Nanobody design review: Lachnospiraceae acylphosphatase

The target is an acylphosphatase from Lachnospiraceae: MTIRRYYKVYGEVQAVGFRHFSKVVADEYHLTGYVRNEYDGSVTIEVQGEEDIVRNFLEEVEKVSYHIEISRFSWENLAICSQETSFSIL

The starting nanobody, numbered sequentially like the target, is: QVQLVESGGGLVRTGGSLRLSCAASGSISSLSWWKWYRQAPGLQREWIATIQPGGGTDYASSVEGRFTGSRENEETVYLYLNNLEPEDTAVYYCEVWDRRSRLTYWGQGTQVTVSS

Co-folded model of the target and the binder:
């Protein structure tokens, strides 16, 4: 089942490769969406694809990078964007 | 070397409630990922809940609204099972990916049996 999820992520998440590794993981699992740094030091992600992968997305990203450290995050399910074909670093 | 021990399982009637505990033999980083799984006889292990860094939670749709996970401290997490049904009968396991060691630990499981 395909879902779309918004994540707002806090911790050691900027200047540690988070956006790069988010794209690496997203491309590996054929997910679409985007990742963006925010001025408050947080990272915003929208990610769409297979439900189990999307629900586990942040853990997978943290596992592939030694320097990423997620201290907390919030999430919200969103409507599917059927026209989206890639995962973008913004 | 950390070991996890689940407890709190037992026999309960349909509609009943249980609290499962998962206790680590040593301190687990507060930024770790804890998960609950279950395995019914003859079936594959099923993910049911995650307790995230910072204490947030996520659930499989089969248990959402009925089960609640929480973390008490650096050694212990809980899973509250409410409105239990016979199909919830399984061995329940906890897992943690410890952020500090970057290792995954599993428990041996606790049996939950729901009678009609």
């Amino acid at each position: 089942m395909t879902i779309r999820r918004y994540y707002k992520v806090y911790g050691e998440v900027q200047a540690v490769g988070f956006r790069h590794f988010s794209k690496v993981v997203a491309d590996e699992y054929h997910l679409t969406g985007y990742v963006r740094n925010e001025y408050d030091g947080s990272v915003t992600i929208e990610v769409q694809g297979e439900e189990d992968i999307v629900r586990n997305f942040l853990e997978e990203v943290e596992k592939v990078s030694y320097h990423i450290e997620i201290s907390r995050f919030s999430w919200e399910n969103l409507a599917i964007c059927s026209q989206e074909t890639s995962f973008s670093i913004l | 070397q950390v070991q996890l021990v689940e407890s709190g399982g037992g026999l309960v009637r349909t509609g009943g409630s249980l609290r499962l505990s998962c206790a680590a033999s040593g301190s687990i980083s507060s930024l770790s990922w804890w998960k609950w799984y279950r395995q019914a006889p003859g079936l594959q292990r099923e993910w049911i809940a995650t307790i995230q860094p910072g204490g947030g939670t996520d659930y499989a749709s089969s248990v959402e609204g009925r089960f609640t996970g929480s973390r008490e401290n650096e050694e212990t997490v809980y899973l509250y099972l409410n409105n239990l049904e016979p199909e919830d009968t399984a061995v329940y396991y906890c897992e943690v990916w410890d952020r500090r060691s970057r290792l995954t630990y599993w428990g041996q499981g606790t049996q939950v049996t729901v009678s009609s």

Every structure and binding effect described here is a computed prediction, not a measurement.

Applied to the starting nanobody, W33L+G54P+W97Y is predicted to impair binding severely. In the parent sequence, CDR1 residue W33 rests against target L58, E59 and F73 and hydrogen-bonds to target E62, while W97 in CDR3 covers target E62 and K63. G54 in CDR2 pairs backbone to backbone with target S71. No reliable pose emerges, but the smaller side chains probably cover less surface, and proline may disrupt that pairing.

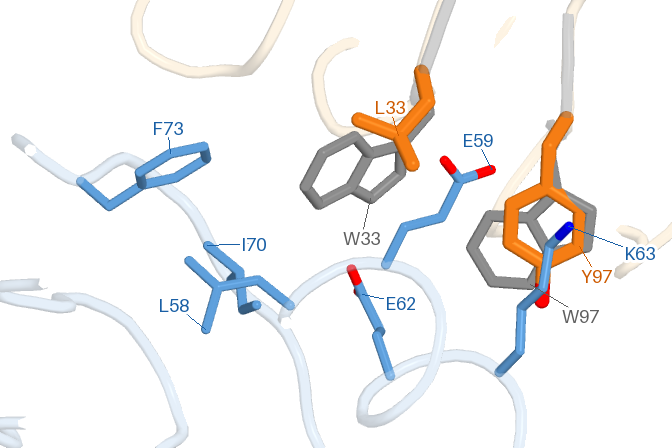
W33L and W97Y are overlaid on the parent pose near target E59, E62, K63 and F73, with old side chains gray, new ones orange and target residues blue. In every panel, a dashed line is a polar contact in that particular model; the text follows the consensus of the predictions, so the two can differ.

With L31I+K35L+D58N+R102Y, predicted affinity decreases sharply. Three binder charges disappear: K35 in CDR1 forms a salt bridge with target E59, D58 in CDR2 bridges to target R5 and R55, and R102 in CDR3 hydrogen-bonds to the backbone of target K63. Lost charge pairing is a plausible cause, though the variant cannot be placed with confidence.

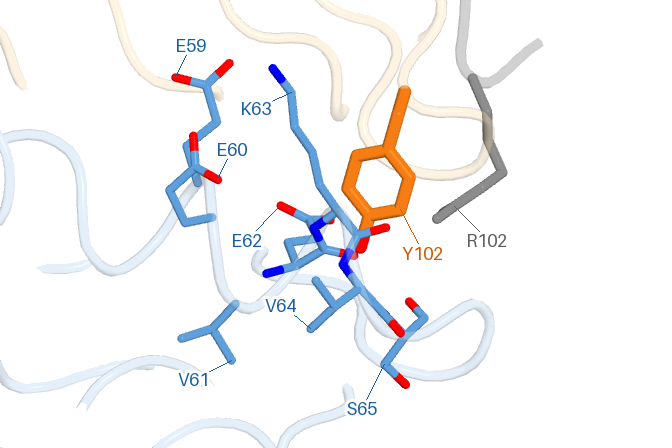
R102Y is overlaid on the parent pose beside target E62, K63 and S65.

L31A+D58I+Y59I+W97L underperforms in silico by a wide margin. It shortens L31, the CDR1 side chain against target E69 and S71, removes the W97 ring, and puts a hydrophobic residue where D58 meets two target arginines. Binder Y59 holds target R55 through its backbone, so its replacement is harder to interpret. The new contacts are uncertain.

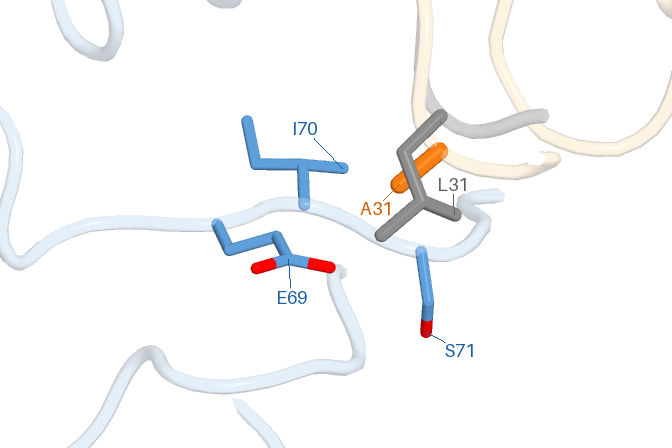
L31A is shown with target E69, I70 and S71.

The modelled interaction gets much weaker with W33H+P53R+D58S+Y59D. Histidine offers less surface than tryptophan, arginine replaces a compact CDR2 proline lying against target S71, and serine cannot keep the D58 salt bridges. The acid added next door evidently does not rescue the combination, which has no dependable pose.

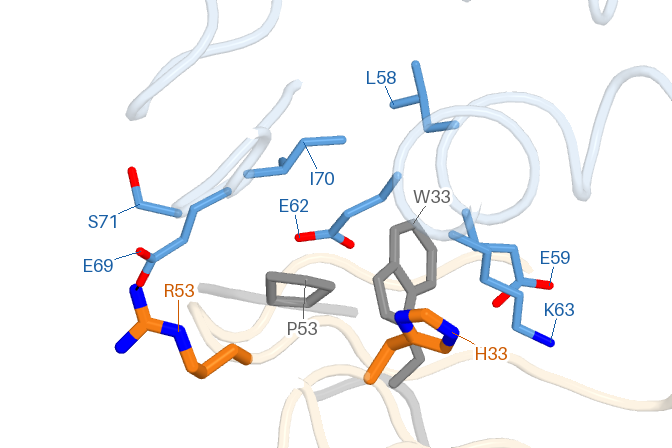
W33H and P53R appear with target L58, E59, E62 and S71.

L31I+Q52A+R99K is predicted to improve binding and becomes the parent sequence. I31 keeps the contacts with target E69 and S71, and A52 in CDR2 still meets target F73, suggesting that a methyl group is enough beside this ring. In CDR3, K99 retains the salt bridge to target E62, while its hydrogen bonding moves from the backbone of target Y66 and I68 to that of I70. These modest changes do not single out a responsible edit.

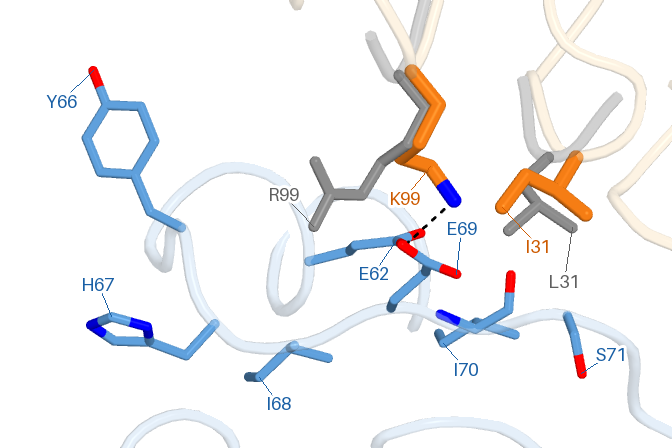
R99K and L31I are shown among target E62, Y66 and I68 through S71.

T57V+Y59T+K99H is predicted to be deleterious. The CDR2 edits change little: position 57 still grazes target W75, and the backbone at 59 still bonds to target R55. H99, however, trades the salt bridge with target E62 for a hydrogen bond and releases the backbone of target I70, while binder R102 loses a bond to target S65. A shorter, mostly neutral histidine probably suits this acidic spot less well.

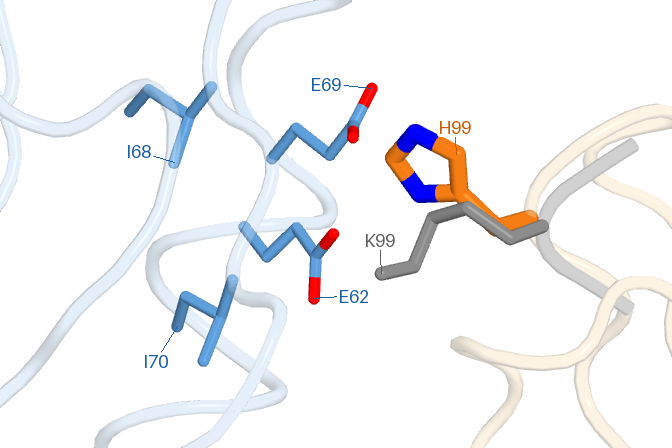
K99H is shown with target E62, I68, E69 and I70.

For W33K+A52I+D58E+R102M, predicted affinity decreases steeply. No trustworthy pose shows why. Lysine could in principle pair with the target glutamates around W33, but lacks its flat face for target L58 and F73. Isoleucine adds bulk at 52, glutamate lengthens the acid at 58, and methionine cannot reproduce the hydrogen bonds from R102 to the backbone of target K63 and S65.

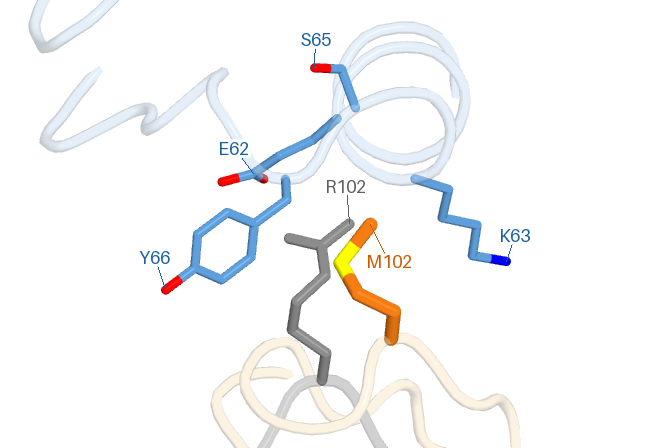
R102M appears beside target E62, K63, S65 and Y66.

I31L+W33S+G54S+Y59L underperforms the parent sequence in silico. S33 only brushes target E59, S54 loses the backbone pairing with target S71, and L31 hardly reaches its neighbours, although L59 keeps its backbone bond to target R55. The binder shifts, lifting A52 and P53 off the target. Since leucine at 31 packs normally in the starting design, the two serines are likelier causes.

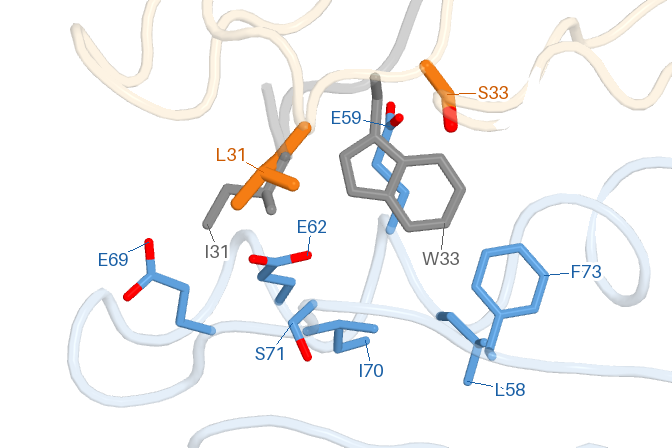
W33S and I31L are shown with target E59, E62, E69, S71 and F73.

W33P+P53R+T57D+R102Q is predicted to be strongly deleterious. P33 keeps only a faint touch on target E59, R53 finds no stable partner, D57 remains marginal at target W75, and Q102 merely skims target K63. The backbone bonds from binder G54 and Y59 also go. New contacts, including one from the binder G56 backbone to target W75, apparently cannot offset such widespread losses.

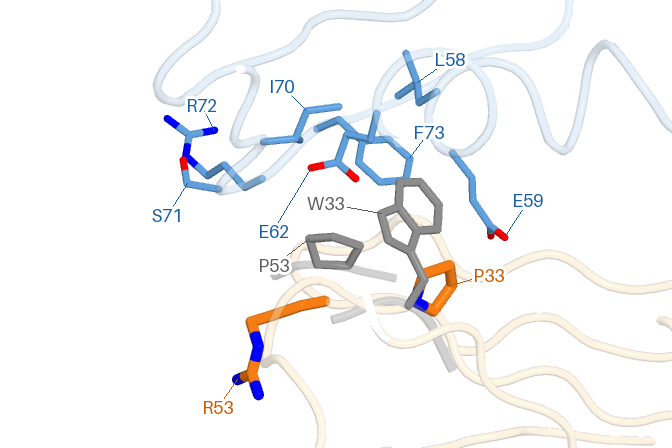
W33P and P53R appear with target E59, E62, S71 and F73.

With W33L+A52F+P53S+K99H, the modelled interaction gets far weaker. L33 touches only target E59, while F52 takes over much of the tryptophan's former surface, including target L58, E62 and F73. In the shifted pose, S53 and H99 hydrogen-bond to target E62, but the K99 salt bridge is gone, binder K35 loses target N56, and framework W47 leaves target R55. An aromatic ring supplied from another position does not appear to replace W33 here.

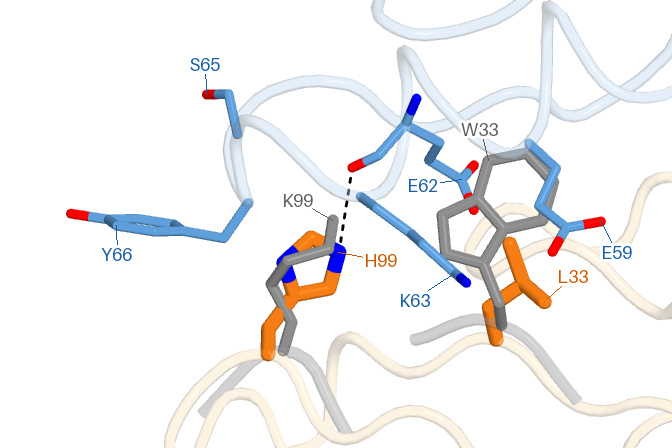
K99H and W33L are shown near target E59, E62, K63 and Y66, with the old binder overlaid on the new pose.

I31R+W97F+T104D is predicted to impair binding greatly. Two salt bridges form, from R31 to target E69 and from D104 in CDR3 to target K63. However, F97 misses target E62, binder positions 31, 53 and 54 all lose target S71, and binder K35 ends up near the like charge of target K63. The added charge pairs seem to be worth less than the packing and backbone pairing lost.

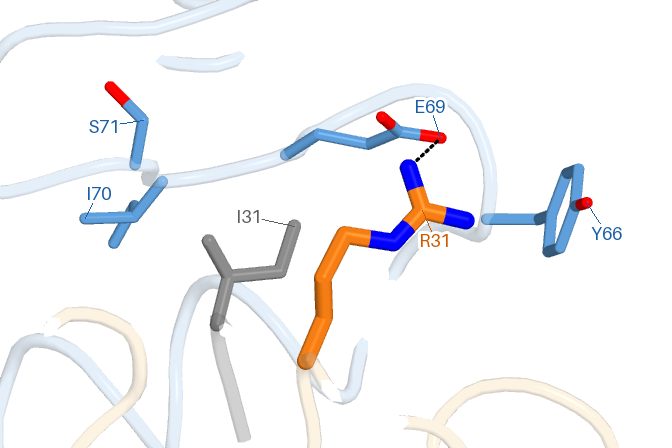
I31R is shown with target Y66, E69, I70 and S71.

Predicted affinity decreases markedly with P53F+K99I+R102Y. The variant has no reliable pose, so any explanation rests on the old contacts. Isoleucine cannot pair with target E62, tyrosine is unlikely to match arginine's hydrogen bonds to the target backbone, and phenylalanine may crowd target S71.

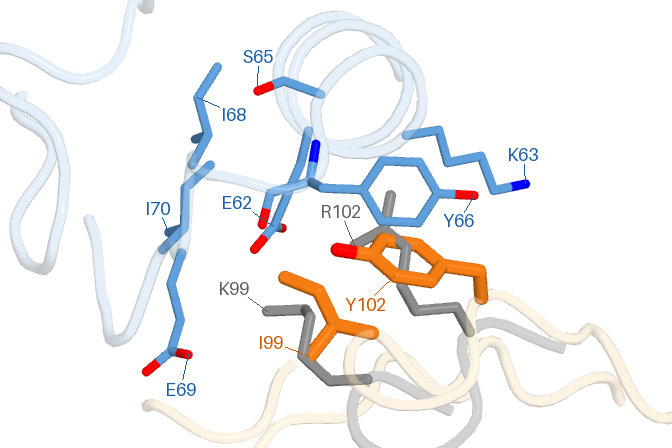
K99I and R102Y are overlaid on the parent pose near target E62, K63, Y66 and I70.

I31V+G54W+D58N+T104H underperforms badly in silico. Valine trims the contact at 31, and histidine replaces a threonine that scarcely reaches target K63. More suspect are the large ring at G54, where the two backbones meet, and the neutral amide facing target R5 and R55, though the pose is too uncertain to confirm either.

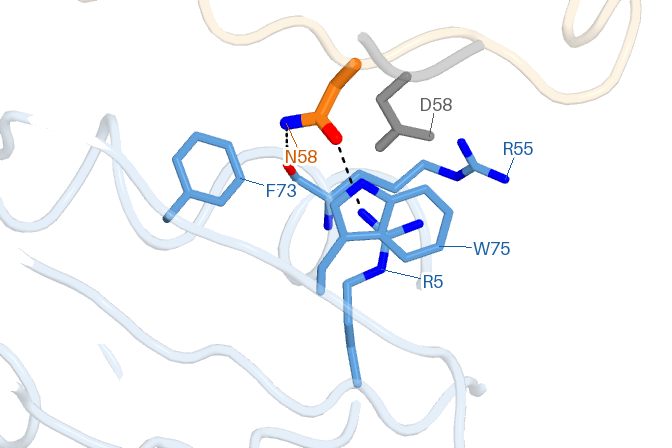
D58N appears among target R5, R55, F73 and W75.

The modelled interaction gets stronger with I31K+W34F+G56I+L103Q, which becomes the parent sequence. K31 adds a salt bridge to target E69 while staying against target S71, a contact the earlier R31 variant loses. In CDR2, I56 lays a hydrophobic side chain on target F73 where glycine has none, and the neighbouring T57 backbone gains a bond to target W75. F34 in CDR1 and Q103 in CDR3 make no lasting target contact. Positions 31 and 56 are the likely contributors, but neither is tested alone.

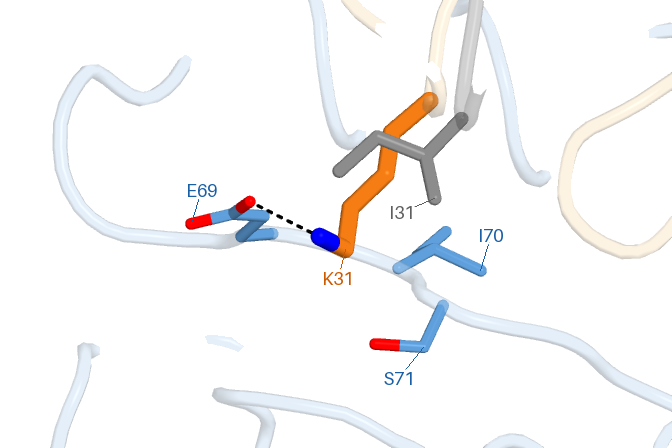
I31K is shown beside target E69, I70 and S71.

K31T+G54P+W97V is predicted to be highly deleterious. T31 reduces the salt bridge with target E69 to a hydrogen bond, P54 leans on target R72 instead of pairing with target S71, and V97 no longer holds the target. Binder K99 also loses its salt bridge, and binder T57 and D58 lose target W75, suggesting a disturbance across the whole interface.

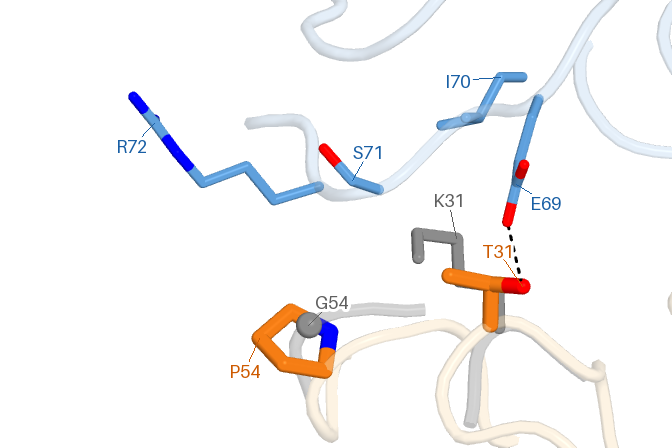
K31T and G54P appear with target E69 through R72.

With K31R+A52F+D58L+W97Y, predicted affinity decreases substantially. Arginine preserves the charge at 31, but leucine removes the acid facing target R5 and R55, tyrosine shrinks the ring at 97, and phenylalanine may compete with binder W33 for space. Without a credible pose, these remain inferences.

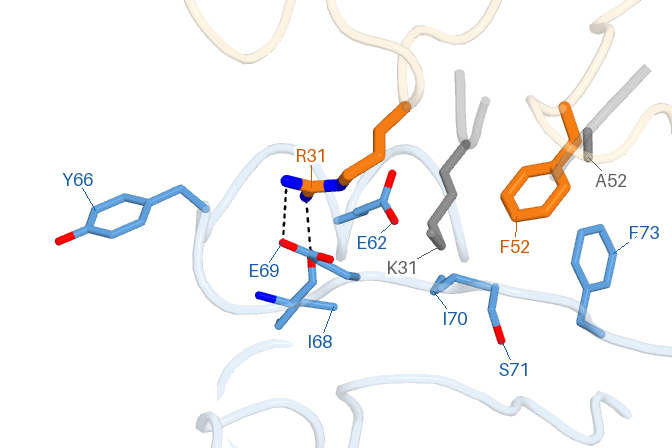
K31R and A52F are shown with target E62, E69, S71 and F73.

The best design overall carries L31K+W34F+Q52A+G56I+R99K+L103Q relative to the start. It has a confidently modelled interface and is predicted to bind far better: QVQLVESGGGLVRTGGSLRLSCAASGSISSKSWFKWYRQAPGLQREWIATIAPGGITDYASSVEGRFTGSRENEETVYLYLNNLEPEDTAVYYCEVWDKRSRQTYWGQGTQVTVSS

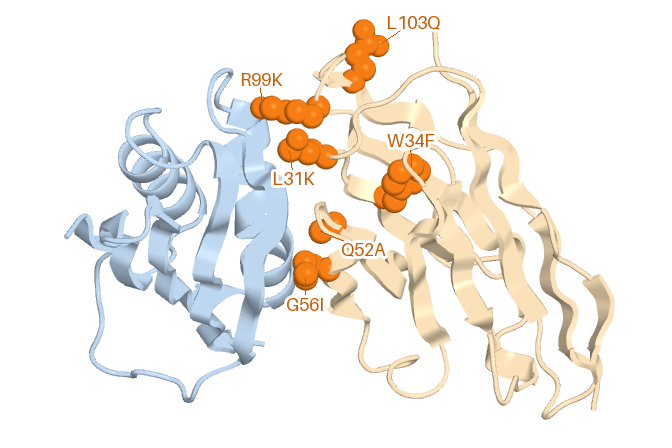
The whole final complex shows the target in pale blue and the binder in pale orange, with side chains changed from the start as orange spheres.

The predictions favor an aromatic centre surrounded by matched charges, although every variant combines edits and individual preferences are inferred. Binder W33 covers target L58, E59 and F73, and binder W97 covers target E62 and K63; every variant replacing either fares worse. A small residue at binder position 52 and a hydrophobic one at 56 suit target F73. Lysines at binder positions 31, 35 and 99 meet target E69, E59 and E62 respectively, while binder D58 pairs with target R5 and R55. Binder R102 supplies hydrogen bonds to the target backbone, and compact P53 and G54 keep CDR2 against target S71.

The predictions disfavor shrinking the two interface tryptophans, neutralizing the paired charges, adding bulk at binder positions 52 to 54, and gaining new salt bridges at the expense of existing packing and backbone hydrogen bonds.